The starting design was an 81-residue minibinder against a STAS/SEC14 domain-containing protein from Alphaproteobacteria.

Target sequence: MPLHWIIDSRTRLVAVTAEGDFTRTDLEAYLRAVDGGGAVAWRKLFDARHGRPAMGQDDMLAVSVLFRGYHQRGPVGALALVVTDAQAERVSRALGVLASADRSMRIFDDLDKARRWIESVPA

Starting binder: MKLSFKNSEKYIISYDSKGGLKVEAYYDKEKGVLYISIKAYSPKDTGKILAELIDAIIETLEKHGVKVNKDKIITRFEYVN

The predicted pose of the binder on its target:
Amino acid sequence: MPLHWIIDSRTRLVAVTAEGDFTRTDLEAYLRAVDGGGAVAWRKLFDARHGRPAMGQDDMLAVSVLFRGYHQRGPVGALALVVTDAQAERVSRALGVLASADRSMRIFDDLDKARRWIESVPA
Amino acid sequence: MKLSFKNSEKYIISYDSKGGLKVEAYYDKEKGVLYISIKAYSPKDTGKILAELIDAIIETLEKHGVKVNKDKIITRFEYVN
């Protein structure tokens, strides 16, 4: 049960929590749900501290193709990514496919600090 | 998609697809907020199903005299497997 998310229209915020191994299929399901919920342009808080990506290069390429499709239609919102120091390199590499030149992205090791930052970013 | 509607004071809506989704929605009249809880047993194709579910829930509430503010919807997803 790897990804949980809340799509909150009141604050225009998507909060995602990863628990356990998450795959390309899990990330694609998340991205498609964000699109179906009308929240592609909203701010994202992605808490990956208890998650572990199970993705190789082909998987990351597939997710990046899907993500580029969304970005071609409009802005994709700022991203606050929360990781542990022990997993920061691996998780950041796997989720770096969600980065773009026009998106503010910050990496944190503390959920409260990440939430404060993402809530300060204009919706 | 067939939704069941219960208790007009609480505006509870539920849907259970065999092998896929369990959905409950609750409209809070005091706050004007629509809460949607989705428990998924599989990650396949949830985006299209989600959009259809949200639309169906809003339509059901409107049939019962509730006008939903789209800026006051909170949707929670949980995978149960």

All structures and binding changes here came from a computational model, and none was observed in an experiment.

The binder's fifth strand ran alongside a target strand, with backbone hydrogen bonds from binder Ile73, Thr75 and Phe77 to target Ser9, Ile7 and Trp5, respectively. The preceding binder loop, Lys70 to Lys72, met target Ser9 and Arg10. On the binder's helix, Pro43, Leu50 and Ala51 rested against a helical patch formed by target Thr25, Ala33 and Gly36. Each step mutated the best design so far, called the template.

## Step 1: D71Q

Given D71Q, the binder was predicted to bind the target worse. Binder Asp71 had made a backbone hydrogen bond with target Arg10, and the variant could not be placed reliably. Glutamine offers the same backbone, so the cost may have come from losing a negative charge near target arginines. Asp71 stayed.

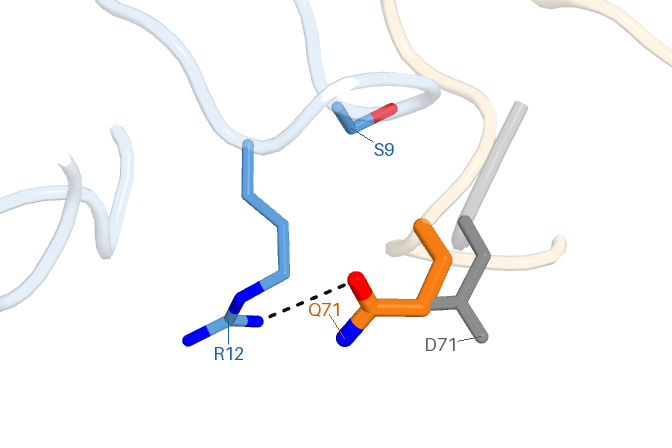
D71Q, with the old side chain in gray, the new one in orange and target Ser9 and Arg12 in blue. Only one of the repeated predictions is pictured each time, with dashes for its possible hydrogen bonds; the description keeps to bonds found in a majority of the models.

## Step 2: Y79F

In the model, the Y79F variant engaged the target about as strongly as the template did. At the end of the binder's fifth strand, phenylalanine kept tyrosine's contacts with target Met1 and Trp5, suggesting that the hydroxyl mattered little. New hydrogen bonds, from the Phe79 backbone to target Trp5 and from binder Thr75 to target Ser9, brought no clear benefit. The template was unchanged.

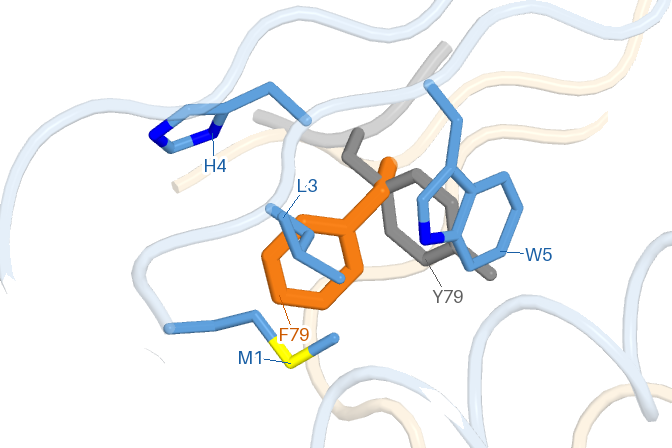
Y79F beside target Met1, Leu3, His4 and Trp5, with the old binder laid onto the new pose.

## Step 3: A51T, K72G, N81Q

For the A51T, K72G and N81Q variant, predicted affinity stayed roughly level. Binder Thr51 hydrogen-bonded to the backbone of target Gly36, where alanine had simply rested. Binder Gly72 traded lysine's contact with target Arg10 for a backbone bond to Ser9, and the binder's last residue lost a faint contact with target Met1. Gains and losses may have cancelled, and none of the mutations was kept.

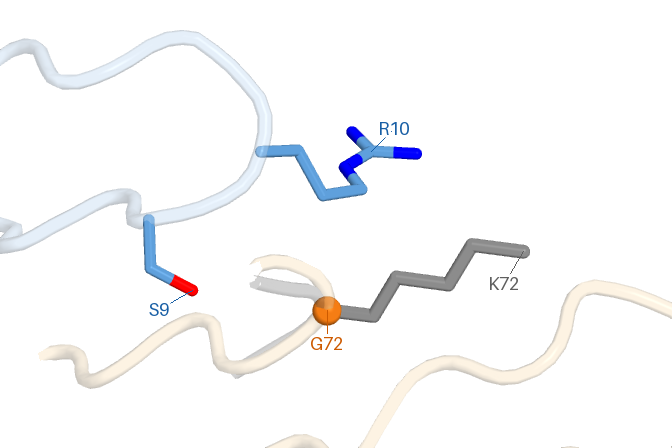
K72G beside target Ser9 and Arg10.

## Step 4: G47D

With G47D, the binder was expected to bind much as before. Gly47, on the binder's helix, had only grazed target Arg32, Ala33 and Gly36, whereas aspartate lay against Arg32. Despite the opposite charges no salt bridge appeared, which may explain the lack of gain. The template kept glycine.

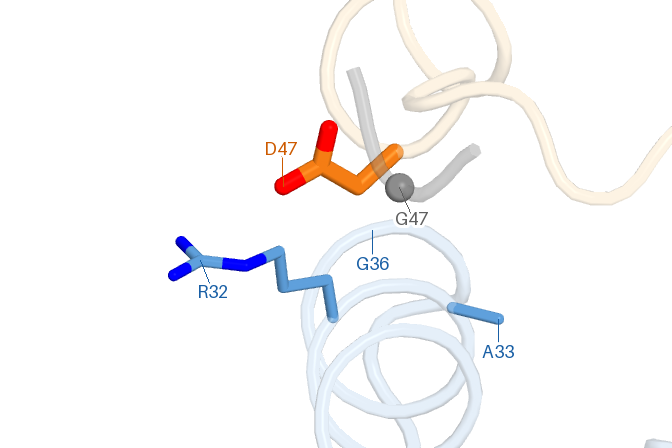
G47D facing target Arg32, Ala33 and Gly36.

## Step 5: E78K

The E78K variant was predicted to engage the target more strongly than the template did. Glu78, on the binder's fifth strand, had hardly reached target Met1 and His4. Lysine settled against His4, perhaps because its longer hydrocarbon stem offered the ring more surface. This variant became the template.

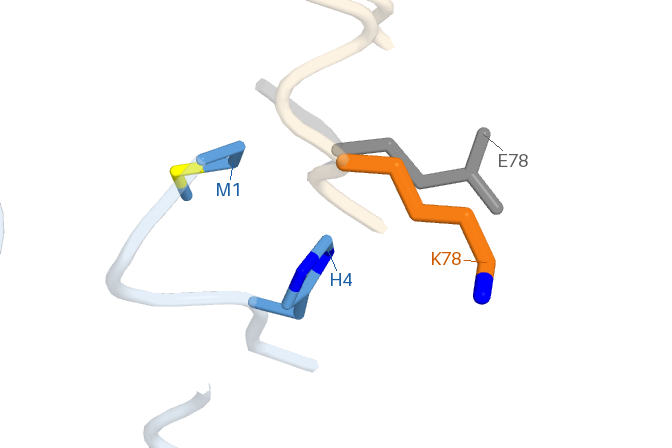
E78K beside target Met1 and His4.

## Step 6: V33R, L50F, Y79L

For the V33R, L50F and Y79L variant, computed affinity held about level. Binder Leu79 reached target Pro2, Leu3, Trp5, Asp26 and Ala29 and made a backbone bond with Leu3. Binder Phe50 met target Ile7 and Gly37 in place of Trp5 and Ala33. On the binder's fourth strand, Arg33 brought a positive charge close to target Arg10, which lost its contact with binder Lys72. Repulsion may have offset the added packing, and the template stood.

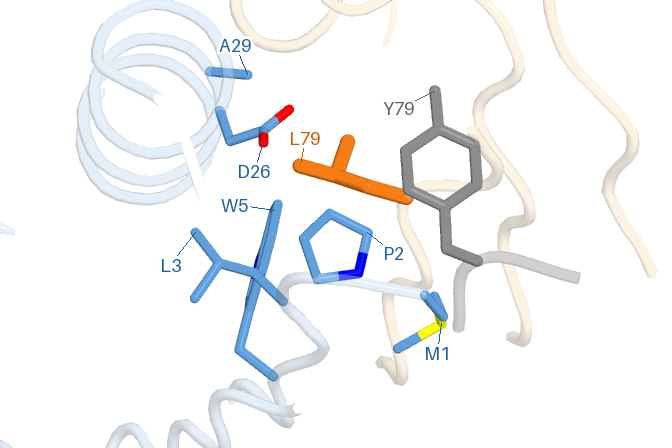
Y79L among target Met1, Pro2, Leu3, Trp5, Asp26 and Ala29.

## Step 7: T75E, V80A

Given T75E and V80A, the binder was predicted to bind far worse, and its position on the target became uncertain. Binder Thr75 had paired with target Ile7 mid-strand, while binder Val80 had only brushed target Met1. A charge beside the hydrophobic Trp5 and Ile7 of the target seemed the likelier cause, though neither mutation was tested alone. Both were dropped.

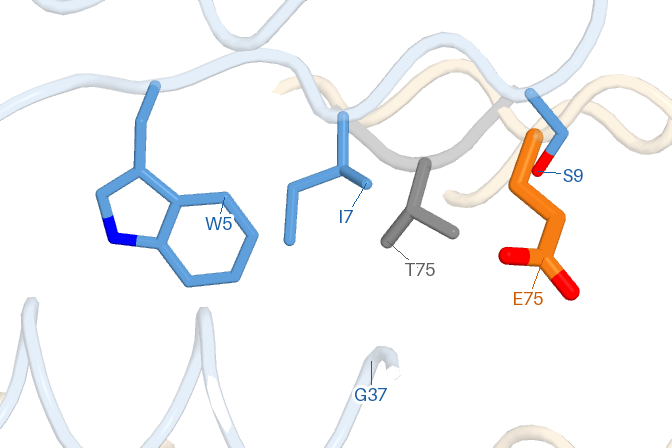
T75E laid onto the earlier design's pose, near target Trp5, Ile7, Ser9 and Gly37.

## Step 8: A51Q, I73N, F77Y

As modelled, the A51Q, I73N and F77Y variant engaged the target far less strongly than the template did. Binder Ala51 had touched target Gly36, while binder Ile73 and Phe77 had paired with target Ser9 and Trp5. All three positions became more polar, and no dependable complex emerged to show which mattered most. The variant was set aside.

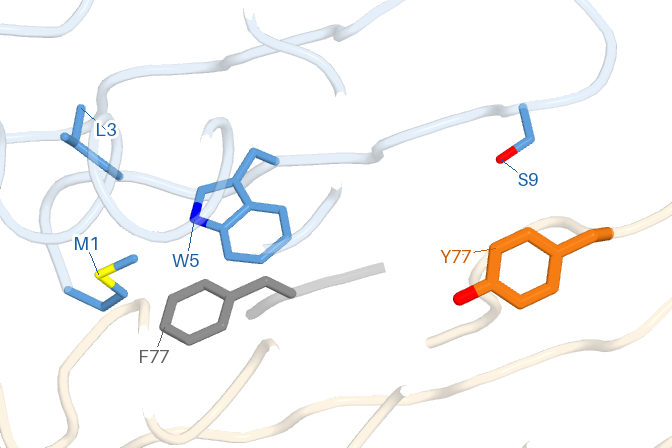
F77Y laid onto the earlier design's pose, near target Met1, Leu3, Trp5 and Ser9.

## Step 9: L50I, R76L, Y79N

For the L50I, R76L and Y79N variant, predicted affinity fell. In the template, Leu50 had leaned on target Trp5 and Ala33, Arg76 on target Ile6, and Tyr79 on target Met1 and Pro2. Reshaping all three may have loosened both helix and strand, but the resulting placement was too uncertain to tell. Nothing was carried forward.

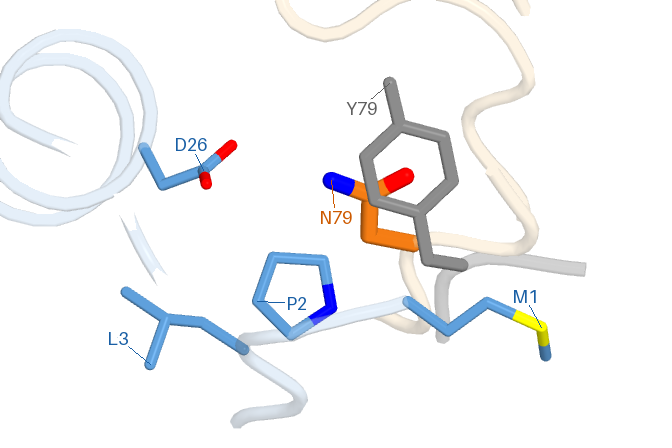
Y79N near target Met1, Pro2, Leu3 and Asp26.

## Step 10: I73E, R76Y

With I73E and R76Y, the binder was expected to bind far worse, and it found no convincing fit. The mutations put a charge on the binder residue whose backbone held target Ser9, and a rigid ring where flexible arginine had lain against target Ile6. Either could have disturbed the strand pairing, and neither was kept.

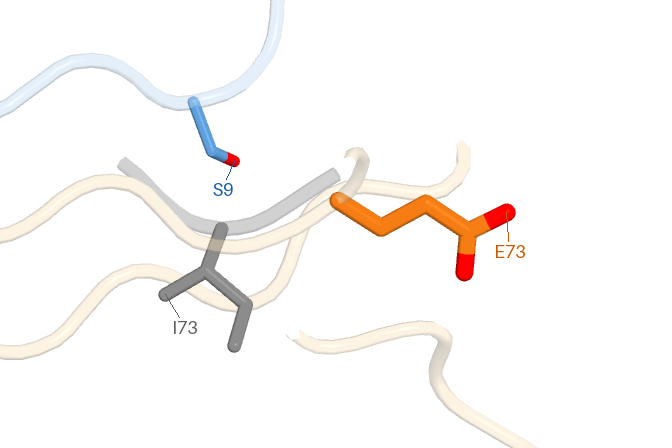
I73E beside target Ser9.

## Step 11: I73N

The I73N variant was computed to engage the target less strongly than the template did, with no reliable binding geometry. Binder Ile73 had bonded to target Ser9 through its backbone, which asparagine could also do. The hydrophobic, branched side chain therefore probably helped hold that backbone in place. Ile73 stayed.

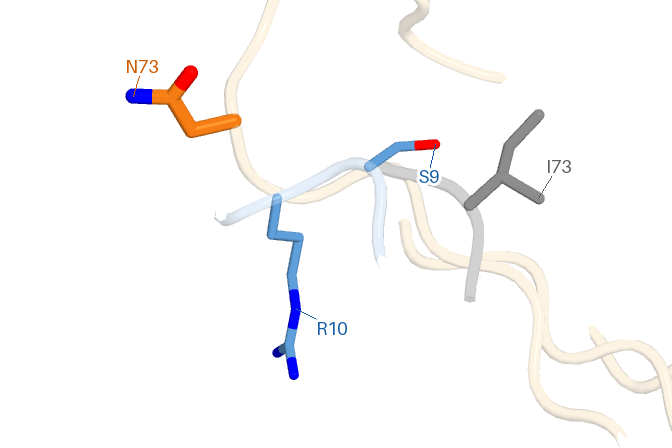
I73N laid onto the earlier design's pose, beside target Ser9 and Arg10.

## Step 12: K44E, Y79E

For the K44E and Y79E variant, predicted affinity rose sharply. On the binder's helix, Lys44 had made no lasting contact, whereas Glu44 rested on target Thr25. Binder Glu79 gave up tyrosine's contact with target Pro2 but stayed against Met1 and hydrogen-bonded to its backbone. Binder Lys70, Asp71 and Lys72 also gained backbone bonds to target Ser9.

A better-seated interface may have outweighed the repulsion between binder Glu79 and nearby target Asp26. The mutations' shares could not be separated, and both entered the template.

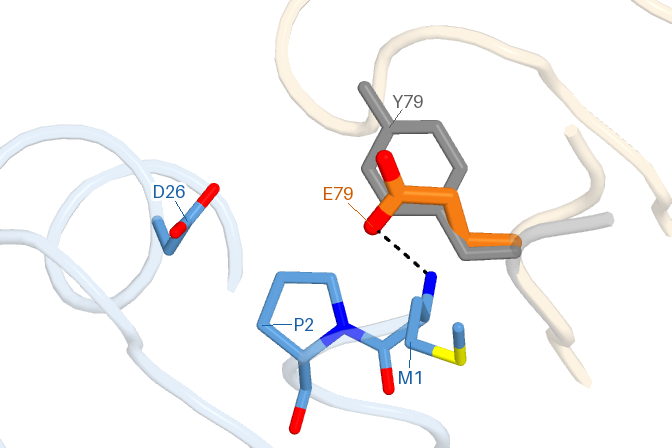
Y79E beside target Met1, Pro2 and Asp26.

## Step 13: T75Y, R76I

Given T75Y and R76I, the binder was predicted to bind far worse. Binder Thr75 had touched target Trp5 while pairing with Ile7, and binder Arg76 had covered target Ile6. Tyrosine may have crowded the first site, or isoleucine may have fitted the second poorly, but there was no trustworthy structure to decide. The template was retained.

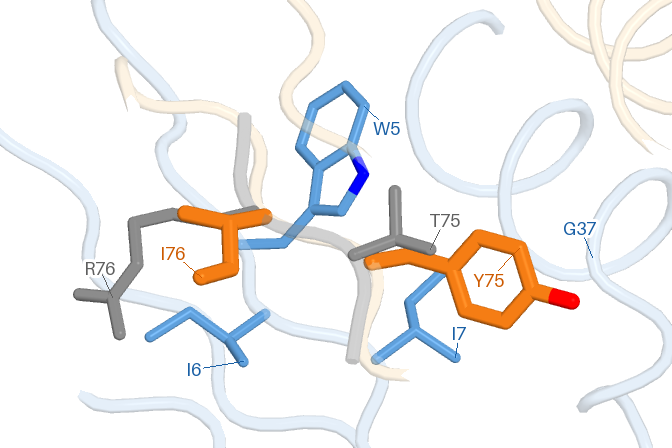
T75Y and R76I near target Trp5, Ile6, Ile7 and Gly37.

## Step 14: L50R, T75I, E79W

In the model, the L50R, T75I and E79W variant engaged the target far less strongly than the template did and had no well-defined position. Arginine put a charge where binder Leu50 had met target Trp5, Ala33 and Gly36, a plausible penalty on so nonpolar a patch. However, the binder also lost threonine's hydroxyl near target Trp5 and the glutamate bonded to target Met1, so the cause remained open. The variant was discarded.

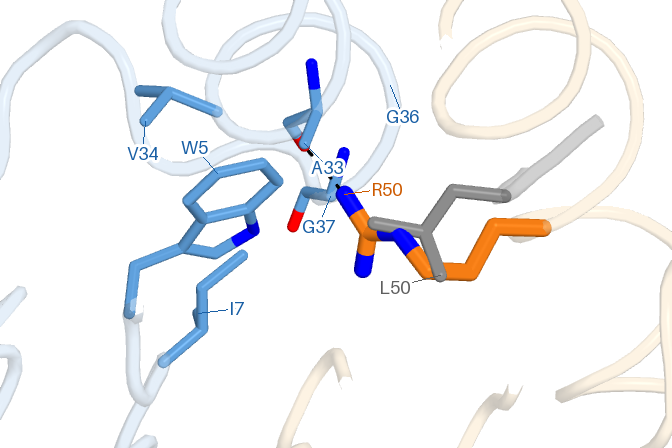
L50R among target Trp5, Ile7, Ala33, Val34, Gly36 and Gly37.

## Step 15: R76F

For the R76F variant, computed affinity fell steeply, and the complex could no longer be modelled with confidence. Binder Arg76 had lain against target Ile6, a neighbour that might have suited phenylalanine, so that contact alone did not explain the loss. Arginine's flexibility or charge may have mattered, and it stayed.

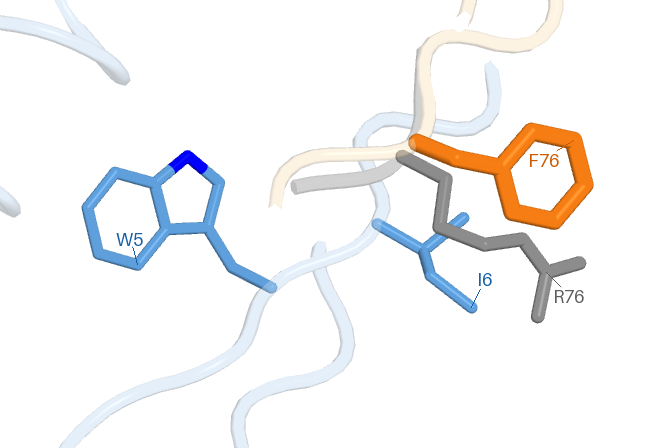
R76F beside target Trp5 and Ile6.

## Step 16: D45E, T75I, K78E

With D45E, T75I and K78E, the binder was expected to bind better. Position 45, on the binder's helix, made no stable target contact before or after. Binder Ile75 kept threonine's contacts with target Trp5 and Ile7, and binder residue 78, restored to glutamate, still touched target His4.

These unchanged contacts did not explain the gain. Isoleucine favors strands and could suit the tryptophan ring, but the added negative charge might also have helped. The result suggested that T75I alone had not caused the loss in step 14. All three mutations entered the template.

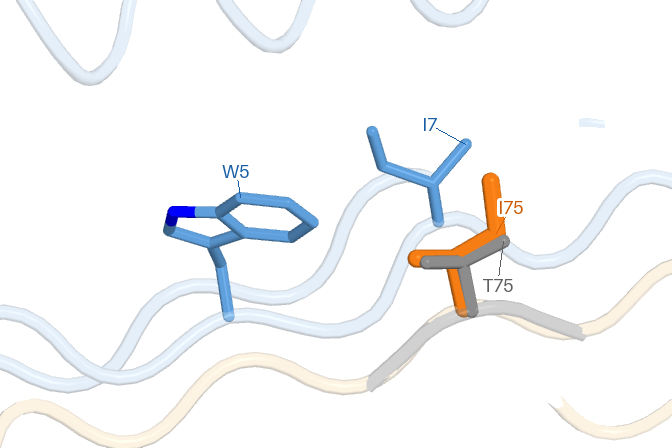
T75I beside target Trp5 and Ile7.

## Step 17: E44Y, E79F, N81F

The E44Y, E79F and N81F variant was predicted to engage the target far less strongly than the template did, and its placement was doubtful. Binder Glu44 had touched target Thr25 and binder Glu79 target Pro2, while the binder's terminal Asn81 had no regular partner. Phenylalanine at 79 had been tolerated in step 2, so losing both glutamates or adding the other rings may have been responsible. The template stood.

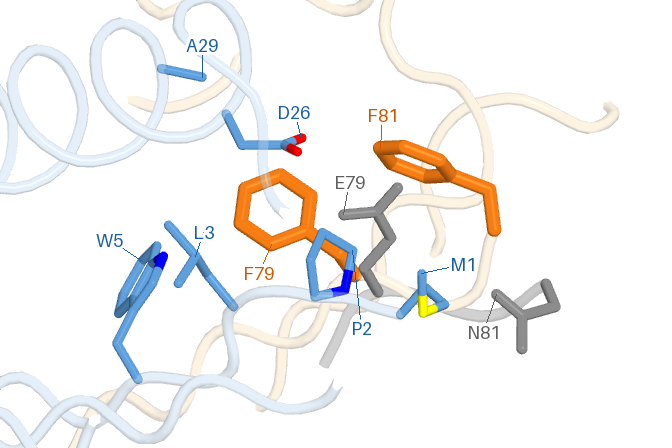
E79F and N81F laid onto the earlier design's pose, near target Met1, Pro2, Leu3, Trp5, Asp26 and Ala29.

## Step 18: E44S

For the E44S variant, predicted affinity fell. Serine lost glutamate's contact with target Thr25 and only skimmed Ala29, while binder Glu79 came away from target Pro2. Glutamate's reach, together with its charge, may have helped seat this end of the binder. Glu44 stayed.

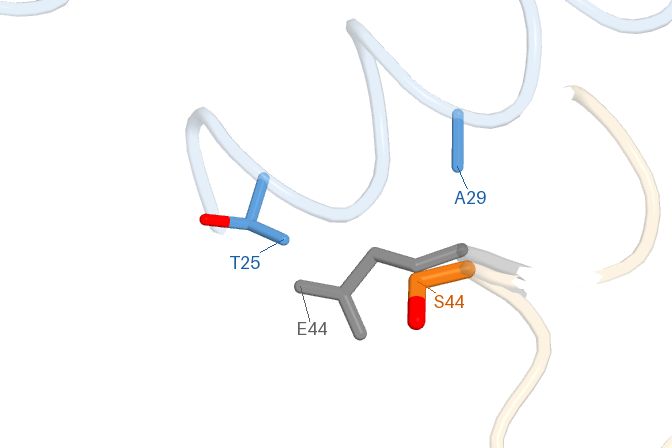
E44S beside target Thr25 and Ala29.

## Step 19: A51N

Given A51N, the binder was predicted to bind far worse, without a credible docked arrangement. Binder Ala51 had sat against target Gly36, where the absence of a side chain lets helices approach closely. Threonine had been tolerated in step 3, so asparagine's longer polar group probably fitted this spot poorly. The mutation was dropped.

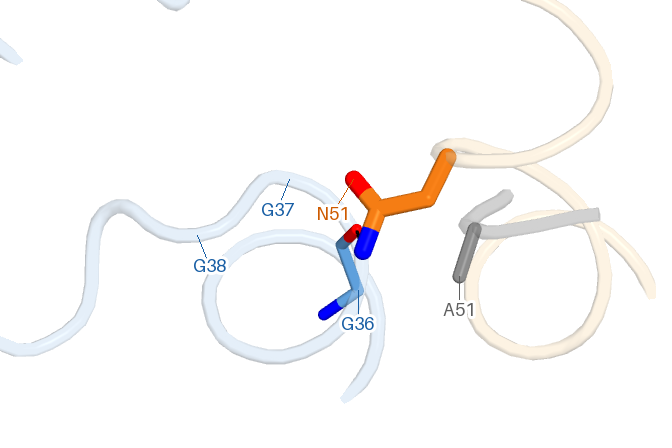
A51N facing target Gly36, Gly37 and Gly38.

## The final design

The best design was the variant from step 16, predicted to bind far better than the start and modelled with a confident interface. It carried K44E, D45E, T75I and Y79E, with position 78 back at its original glutamate.

Final binder: MKLSFKNSEKYIISYDSKGGLKVEAYYDKEKGVLYISIKAYSPEETGKILAELIDAIIETLEKHGVKVNKDKIIIRFEEVN

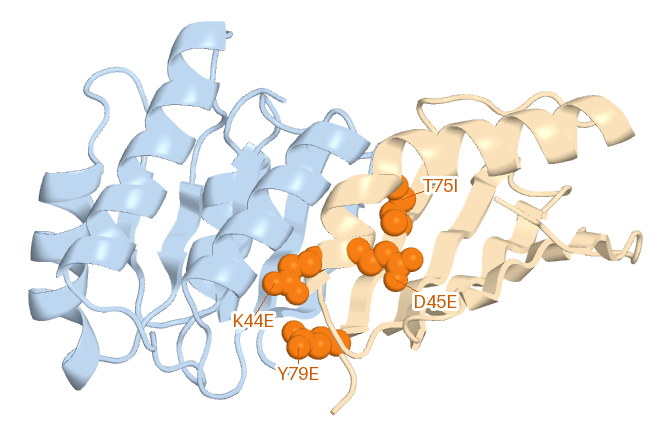
The final complex, with the target in pale blue, the binder in pale orange and side chains that differ from the start as orange spheres.

## What the target wanted from a binder

The predictions favored a binder strand paired with target Trp5 to Ser9. It carried hydrophobic Ile73, with Ile75 and aromatic Phe77 against target Trp5, and long, flexible Arg76 over target Ile6. Every variant that replaced Ile73 or Arg76 lost predicted affinity. In the preceding loop, the model preferred acidic Asp71, which in the final complex formed a salt bridge with target Arg12.

On the binder's helix, the predictions favored a nonpolar residue at 50, a small one at 51 opposite target Gly36, and glutamate at 44 against target Thr25. The end of the binder strand was more permissive. Lysine or glutamate at 78 could meet target His4, and position 79 accepted several side chains, with glutamate doing best in company with Glu44.

The single mutations argued against glutamine at binder position 71, asparagine at 51 or 73, phenylalanine at 76 and serine at 44. Arginine at 50, glutamate or tyrosine at 75, and several new aromatic rings at once also looked unfavorable, though that evidence came only from combined mutations.